A nanobody against a bacterial pyrophosphokinase

A methionine on a target helix distinguished this site, for residues from both CDR1 and CDR3 of the starting nanobody converged on it. The target was bacterial 2-amino-4-hydroxy-6-hydroxymethyldihydropteridine pyrophosphokinase, an enzyme of folate synthesis. Nothing was measured: all structures and binding outcomes were computed predictions.

Target sequence: MLYSNPKLSIIRTKYFPTTFRDHGLAHRAIIGMGGNVGDVASRFERVICYLQRAGRLRVLQTAPLLKNPPFGFLDQPDFLNTVVLIETDLSPLELIRYLLWVEKRFGRKRTFKNAPRTLDLDIIFYDDLRMKTMRLEVPHPKFHERESVMIPLGYLKDGSR

Starting nanobody: EVQLLESGGGLVQPGGSLRLSCAASGFFFIYLSMSWVRQAPGKGPEWVSGIILAGDKTYYADSVKGRFTISRDNSKNTLYLQMNSLRAEDTAVYYCARVIFPGGTPDPIFIVRGQGTLVTVSS

Here is the predicted structure of the unmutated complex.
Amino acid sequence: MLYSNPKLSIIRTKYFPTTFRDHGLAHRAIIGMGGNVGDVASRFERVICYLQRAGRLRVLQTAPLLKNPPFGFLDQPDFLNTVVLIETDLSPLELIRYLLWVEKRFGRKRTFKNAPRTLDLDIIFYDDLRMKTMRLEVPHPKFHERESVMIPLGYLKDGSR
Amino acid sequence: EVQLLESGGGLVQPGGSLRLSCAASGFFFIYLSMSWVRQAPGKGPEWVSGIILAGDKTYYADSVKGRFTISRDNSKNTLYLQMNSLRAEDTAVYYCARVIFPGGTPDPIFIVRGQGTLVTVSS
Repeated sequence: MLYSNPKLSIIRTKYFPTTFRDHGLAHRAIIGMGGNVGDVASRFERVICYLQRAGRLRVLQTAPLLKNPPFGFLDQPDFLNTVVLIETDLSPLELIRYLLWVEKRFGRKRTFKNAPRTLDLDIIFYDDLRMKTMRLEVPHPKFHERESVMIPLGYLKDGSR
Repeated sequence: EVQLLESGGGLVQPGGSLRLSCAASGFFFIYLSMSWVRQAPGKGPEWVSGIILAGDKTYYADSVKGRFTISRDNSKNTLYLQMNSLRAEDTAVYYCARVIFPGGTPDPIFIVRGQGTLVTVSS
């Protein structure tokens, strides 16, 4: 329930929220997804399809999309955010590299004249790991400050105790 | 859907102690920021205490600092508020809440709260 911020809304699409089969991979992670240019909802749907087909990780659950109206720039598409729970055998650093590659794949396919920030993928959590290096900090240092993470995160269910 | 259920309220004399509990279900409890908020009869809500990241950081309103302790047991998905040296002005309905601490400050945005548990401090 978003009783504290009326500017936010929840959007439900084919794959947001949804649950997929568990394939028993070694690690679980929560990935933040964001974008604010072009048809973001359609792009997120295609990203889920791609991730599941490529098999470098497996999406287990998705949250619904959180819609943020553009702030101060009324002629731009809405900003959408969500989180997804995944399983993977990739290490944290391998996962970052893969997510960067996925960002580029979906950013390059959206070639508008002014098309920055077509897809952002961030590692929010990786198992119960606490790590800070030059390339990775998990848990994401700002996750608890962001409605874009905390609200969708409440829609995910963890079967572990 | 997230569910929060408070318990442990009751009648206590001034100077006494109570421990409130909040059972959480249906979400990743360890990853969520949580708070206690209270509402005295005829008054607006007052933030009491907050906790982030499995207890890495805790925050308290000045009115309760030194008397109340927030804690969490992630194995039981439970948030606690230990209230000591209770005073009449602590009388209120106490709510457990999921929150966001924007900018890392103790000015939370409330996302979800429970139905509350009544604490009455009276002789």

Numbering ran sequentially along each chain, without an antibody scheme. Binder Leu32, Arg98 and Ile100 met the methionine, target Met150. Elsewhere, CDR1 lay against target Ile30, Phe125 and the Leu156–Asp158 loop, while CDR2 met target Arg130, Phe143 and His144. Each trial altered the best design so far, called the template. Replaced residues were always the binder's, and their contact partners the target's.

1. In p.Arg98His+p.Phe101Trp, the old CDR3 residues had hydrogen-bonded to the target backbone, Arg98 at Met150 and Phe101, through its own backbone, at His144. Once both replacements were made, the predicted interaction was undermined. No reliable pose emerged, but histidine may have been too short to reach Met150.

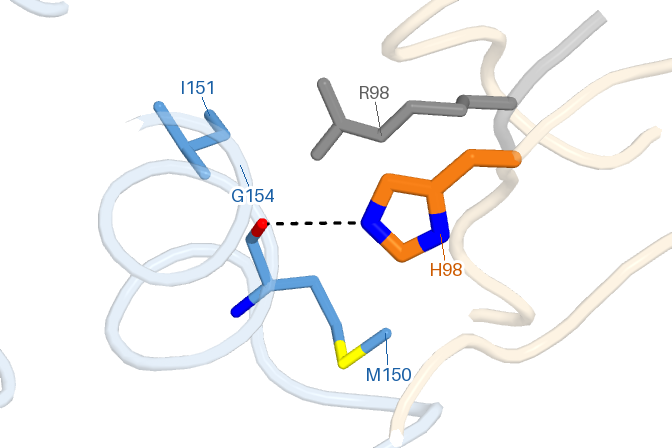
The site of p.Arg98His, with the old side chain gray, the new one orange, and target Met150, Ile151 and Gly154 blue. Only one of the repeated predictions is pictured each time, with dashes for its possible hydrogen bonds; the description keeps to bonds found in a majority of the models.

2. The pair p.Gly26Tyr+p.Phe28Gln altered CDR1, where Gly26 had grazed target Gly154, Leu156 and Lys157, and Phe28 had rested against Ile30, Leu85 and Leu156–Asp158. This binder was predicted to bind more weakly than the template. Its placement was uncertain; polar glutamine perhaps suited the partly hydrophobic patch poorly.

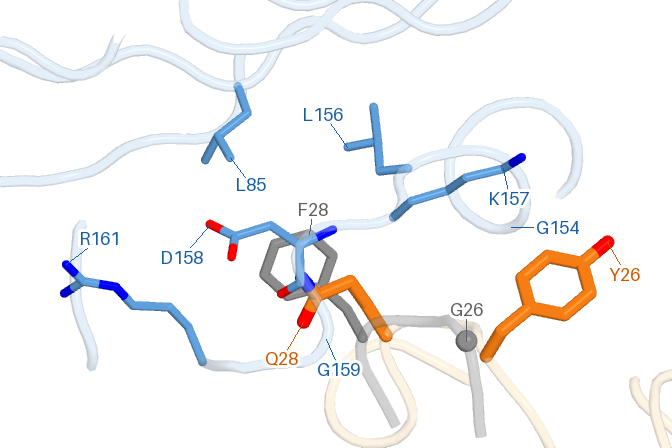
Replacements p.Gly26Tyr+p.Phe28Gln near target Leu85, Gly154 and Leu156–Asp158.

3. Before p.Phe101Tyr+p.Pro102His+p.Gly104Lys, the backbones of Phe101 and Gly104 had hydrogen-bonded to target His144 and Glu145 respectively, and Pro102 had brushed Glu145. Adding these replacements was expected to weaken binding. New contacts could not be assigned, though losing proline and glycine may have reshaped CDR3.

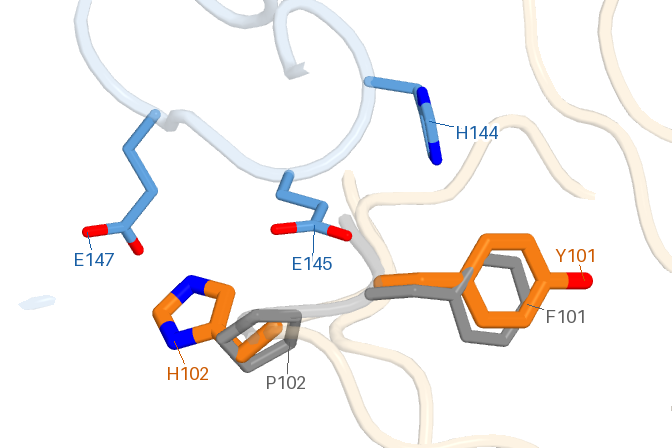
Replacements p.Phe101Tyr+p.Pro102His beside target His144, Glu145 and Glu147.

4. The pair p.Ser33Ile+p.Ile111Leu changed marginal contacts: Ser33 in CDR1 with target His144 and Met150, and Ile111 in CDR3 with Met1, Tyr3, Met150 and Ile151. Once it was introduced, the modelled interaction was severely undermined. No dependable pose resulted, and such faint contacts did not explain so large a loss.

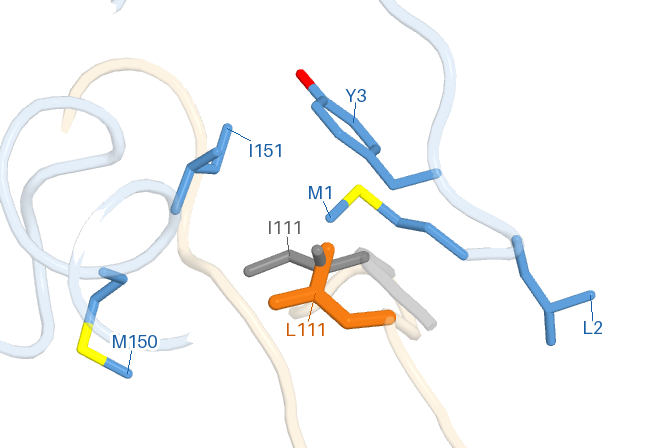
Replacement p.Ile111Leu among target Met1–Tyr3, Met150 and Ile151.

5. In p.Gly26Trp+p.Ile100Tyr, Gly26 had skimmed target Gly154, Leu156 and Lys157, while Ile100 in CDR3 had nestled among Glu145, Glu147, Met150 and Ile151. The variant's computed binding was weaker than the template's. Its pose was unresolved; either ring could have crowded the interface.

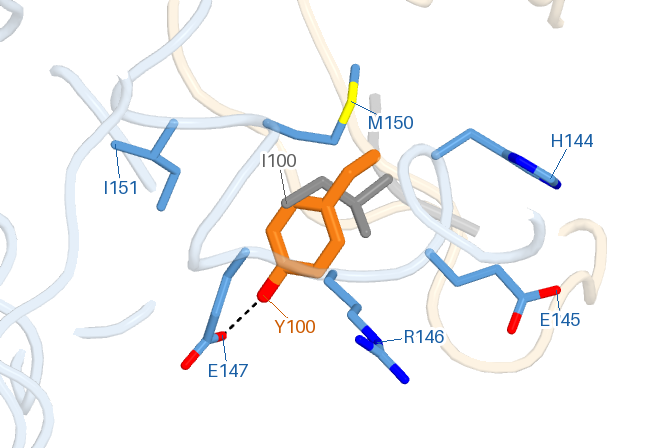
Replacement p.Ile100Tyr with target His144–Glu147, Met150 and Ile151.

6. The CDR3 set p.Arg98Lys+p.Gly103Glu+p.Phe110Met replaced the arginine bonded to target Met150 and residues lightly touching Glu145 and Tyr3. Adding it was predicted to make binding far weaker. The complex could not be modelled reliably, but the new glutamate may have repelled target Glu145.

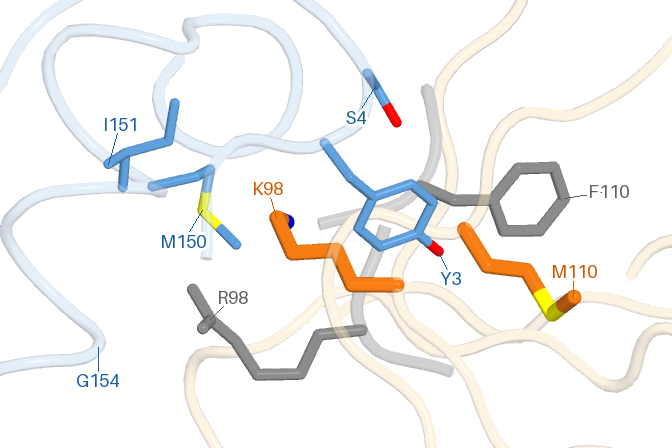
Replacements p.Arg98Lys+p.Phe110Met, laid onto the template's pose, near target Tyr3, Met150 and Gly154.

7. Before p.Phe28Gly+p.Ile52Arg+p.Gly104Asp, Phe28 had covered the patch around target Leu156, Ile52 in CDR2 had leaned on His144, and Gly104 had bonded to Glu145. With these replacements made, the predicted interaction was greatly undermined. No trustworthy pose remained. Lost hydrophobic contact and an acid near target Glu145 were both plausible causes.

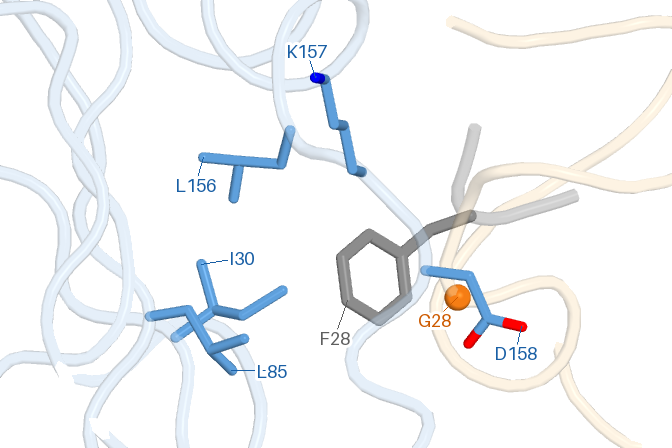
Replacement p.Phe28Gly against target Ile30, Leu85 and Leu156–Asp158.

8. In p.Phe28Ile+p.Tyr31Ala+p.Thr105Ser, Phe28 had occupied that same patch, and Tyr31 had lain against target Ile30 and Phe125 while hydrogen-bonding to the Asp127 backbone. Thr105 had lacked a steady partner. This binder was computed to bind far more weakly than the template. Its geometry was uncertain; removing two aromatic rings may have stripped CDR1 of too much contact surface.

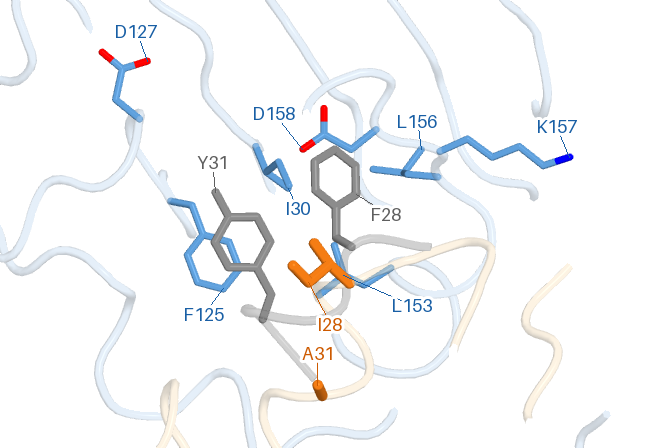
Replacements p.Phe28Ile+p.Tyr31Ala, laid onto the template's pose, with target Ile30, Phe125, Asp127 and Leu156.

9. The pair p.Ser33Trp+p.Phe101Asn replaced the serine bordering target His144 and Met150 and the phenylalanine whose backbone bonded to His144. Adding it was expected to weaken binding greatly. No pose was convincing, and tryptophan possibly exceeded the space around the serine.

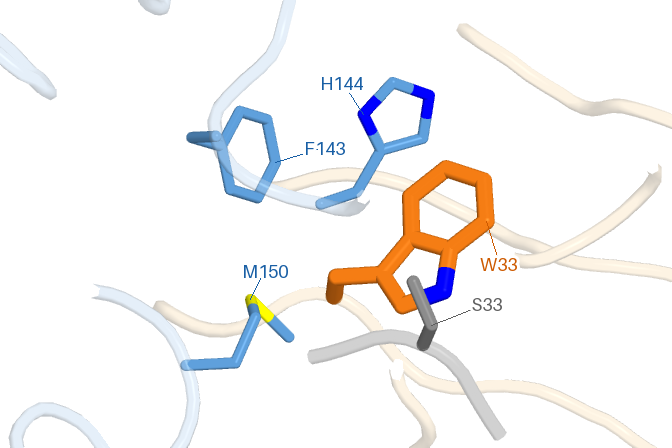
Replacement p.Ser33Trp beside target Phe143, His144 and Met150.

10. In p.Gly103Arg+p.Gly104Tyr, both glycines had faced target Glu145, the first glancingly and the second through a backbone hydrogen bond. Once they were replaced, the modelled interaction was sharply undermined. New contacts remained unknown. The turn may have needed glycine's conformational freedom more than a complementary charge.

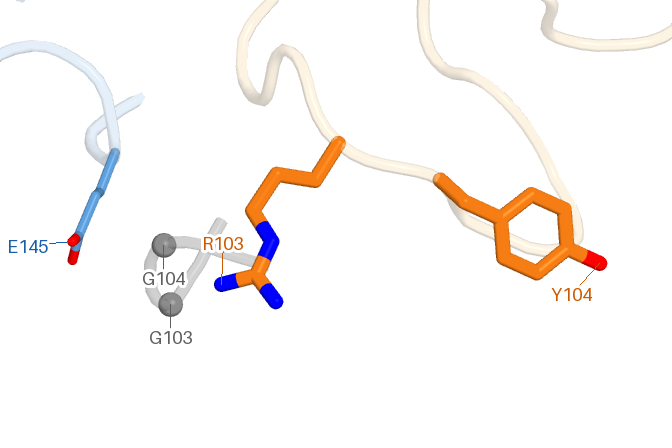
Replacements p.Gly103Arg+p.Gly104Tyr, laid onto the template's pose, near target Glu145.

11. The template was still the starting design for p.Phe28Met+p.Ile30Arg+p.Ile100Val. Phe28 had covered the target's Leu156 patch, binder Ile30 had made no lasting contact, and Ile100 had met target Glu145, Glu147, Met150 and Ile151. This binder was predicted to bind more strongly and became the template. Met28 lost target Ile30 but gained a backbone hydrogen bond with Leu156, Arg30 formed a salt bridge with Asp128, and Val100 exchanged Ile151 for Arg146. Binder Gly26 also bonded to target Lys157, and binder Leu32 reached Gly154. The added polar contacts probably helped, although no replacement was isolated.

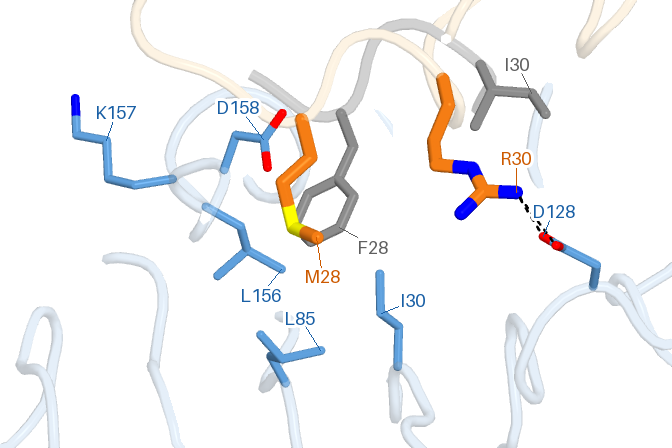
Replacements p.Phe28Met+p.Ile30Arg with target Leu85, Asp128 and Leu156–Asp158.

12. Before p.Phe27Asn+p.Asp56Ala+p.Val100Trp, Phe27 had rested on target Gly154, Asp56 had paired with Arg130, and Val100 had fitted against Glu145–Glu147 and Met150. Adding these replacements was expected to make binding much weaker. The binder could not be placed reliably; crowding by tryptophan, the lost ring or the missing salt bridge could each have contributed.

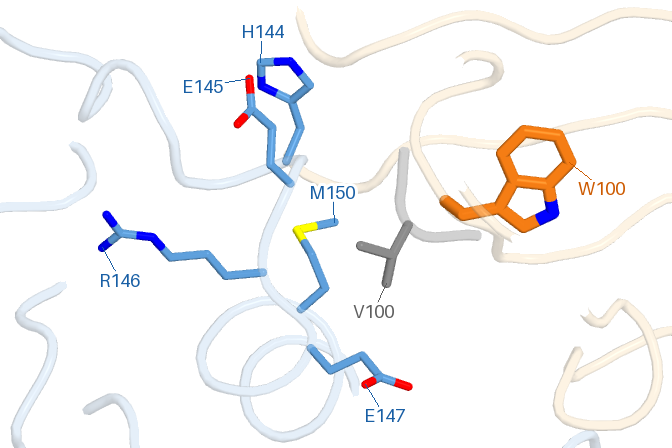
Replacement p.Val100Trp, laid onto the template's pose, among target His144–Glu147 and Met150.

13. The pair p.Ser33Val+p.Val100Gln changed the serine skirting target His144 and Met150 and the valine against Glu145–Glu147 and Met150. Once it was made, the predicted interaction was undermined. Val33 pressed against His144 and Met150, and Gln100 hydrogen-bonded to Asn5 and Glu147 but left Met150. Binder Leu53 gained target Pro139, whereas binder Gly26 and Phe101 lost their backbone bonds and Ile111 lost target Ile151. The new contacts apparently did not repay these losses.

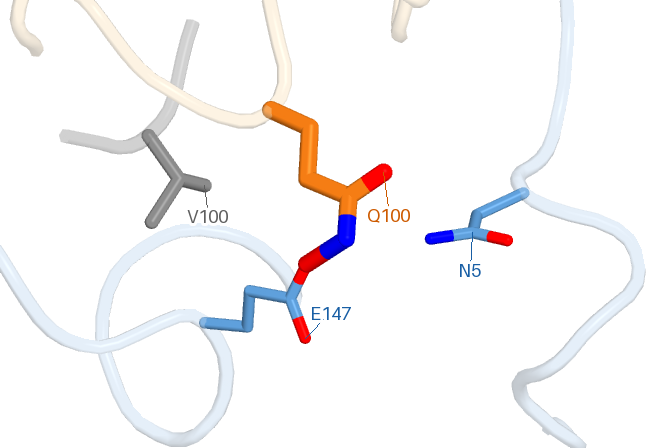
Replacement p.Val100Gln near target Asn5 and Glu147, with the old binder laid onto the new pose.

14. In CDR2, p.Leu53Tyr+p.Ala54Asp replaced a leucine touching target Phe125 and Phe143 and an alanine without a steady partner. This binder was computed to bind far more strongly and became the template. Tyr53 kept both phenylalanines and added His144, while Asp54 took over the Arg130 salt bridge from binder Asp56. Binder Arg30 switched from target Asp128 to Asp158, and target Glu145 lost contact with Val100 but gained a backbone bond with Gly103. A ring among aromatic residues and a better placed acid were the likely reasons, in unknown proportion.

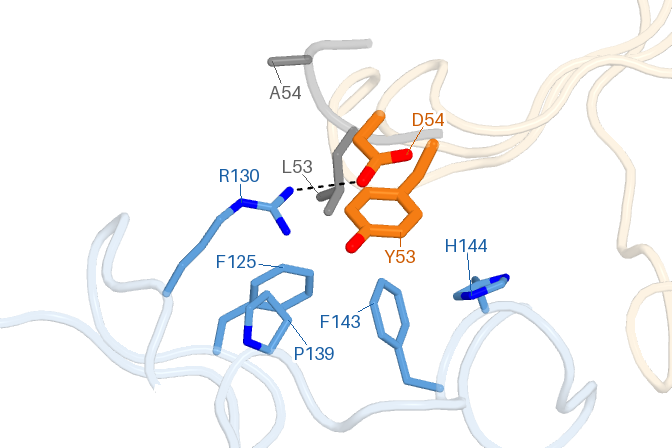
Replacements p.Leu53Tyr+p.Ala54Asp with target Phe125, Arg130, Phe143 and His144.

15. Before p.Tyr31Trp+p.Ile111Leu, Tyr31 had contacted target Ile30, Phe125 and Leu153, while Ile111 had touched Ile151 and shared a backbone hydrogen bond with Tyr3. Adding the pair was predicted to weaken binding. Trp31 kept the same partners, and Leu111 lay against Tyr3 and Ile151 without that bond. Binder Arg30 lost its salt bridge and binder Gly103 its backbone bond, perhaps because the larger ring shifted the nanobody.

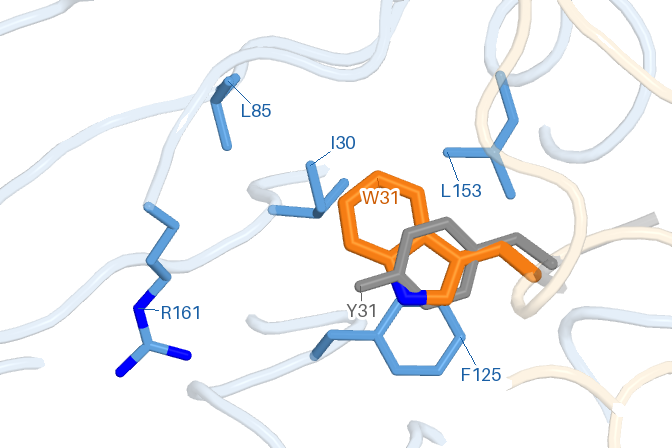
Replacement p.Tyr31Trp against target Ile30, Phe125 and Leu153.

16. In p.Met28Ile+p.Ile111Leu, Met28 had lain along target Leu156–Asp158, and Ile111 had engaged Tyr3 and Ile151. Once both were replaced, the modelled interaction was strengthened, and the variant became the template. Ile28 kept the loop contacts, Leu111 kept Ile151 and moved its backbone bond to Leu2, and binder Arg98 settled against target Gly154. A subtly better fit was plausible, but the contacts explained little. Both replacements had appeared in losing combinations, which showed the risk of judging one member of a set.

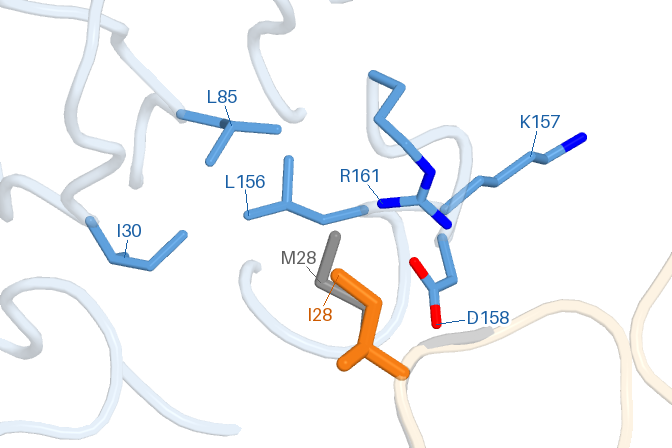
Replacement p.Met28Ile with target Ile30, Leu85 and Leu156–Asp158.

17. The pair p.Tyr53Asp+p.Ile109Leu replaced the ring against target Phe125, Phe143 and His144 and a CDR3 isoleucine against Glu147. Adding it was expected to make binding far weaker. Asp53 formed a salt bridge with Arg130 and retained Phe143 but lost the other rings, while Leu109 kept Glu147. The added charge pair probably could not compensate for the aromatic packing.

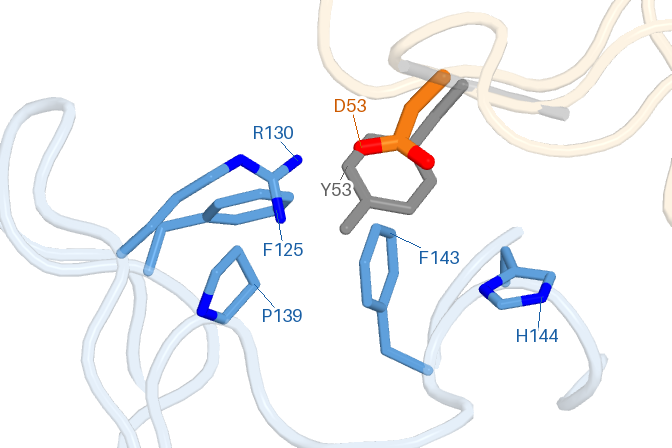
Replacement p.Tyr53Asp among target Phe125, Arg130, Phe143 and His144.

18. Before p.Tyr31Val+p.Asp54Tyr, Tyr31 had covered target Ile30, Phe125 and Leu153, and Asp54 had paired with Arg130. This binder was predicted to bind more weakly than the template. Val31 lost target Ile30, and Tyr54 lay against Phe125, Arg130 and Pro139. Binder Asp56 regained target Arg130, binder Arg30 returned from Asp158 to Asp128, and binder Arg98 traded Gly154 for its Met150 bond. Reduced hydrophobic cover or poorer charge pairing may have been responsible.

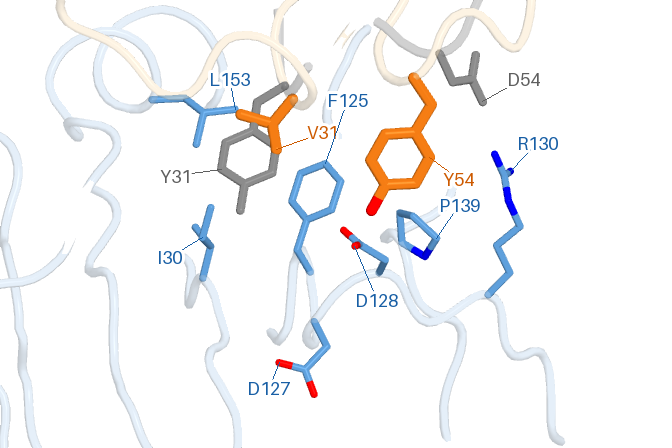
Replacements p.Tyr31Val+p.Asp54Tyr with target Ile30, Phe125, Arg130, Pro139 and Leu153.

The best design was that of trial 16, which differed from the start by p.Phe28Ile+p.Ile30Arg+p.Leu53Tyr+p.Ala54Asp+p.Ile100Val+p.Ile111Leu. Its interface was modelled with confidence, and its predicted binding was far stronger than that of the start.

Final nanobody: EVQLLESGGGLVQPGGSLRLSCAASGFIFRYLSMSWVRQAPGKGPEWVSGIIYDGDKTYYADSVKGRFTISRDNSKNTLYLQMNSLRAEDTAVYYCARVVFPGGTPDPIFLVRGQGTLVTVSS

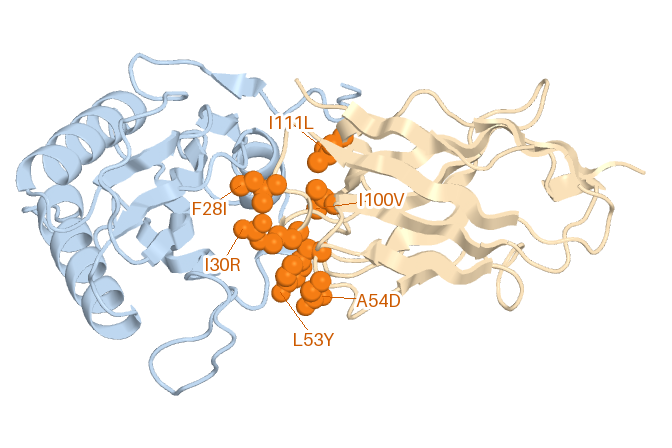
The whole final complex, with the target pale blue, the binder pale orange and side chains differing from the start as orange spheres.

The predictions favored a hydrophobic interface supported by salt bridges. Binder Tyr31 and Tyr53 supplied aromatic rings around target Phe125. Aliphatic side chains suited binder position 28 along target Leu156–Asp158, positions 32 and 100 at Met150, and position 111 at Ile151. An acid at binder position 54 matched target Arg130, and arginine at binder position 30 matched Asp158 or Asp128. The favored designs also retained binder Ile52, Arg98 and the glycines at 103 and 104. Although every trial combined replacements, the predictions argued against bulky or polar residues at 100, enlargement at 33, replacing those glycines, glutamine or glycine at 28, and exchanging either tyrosine once in place.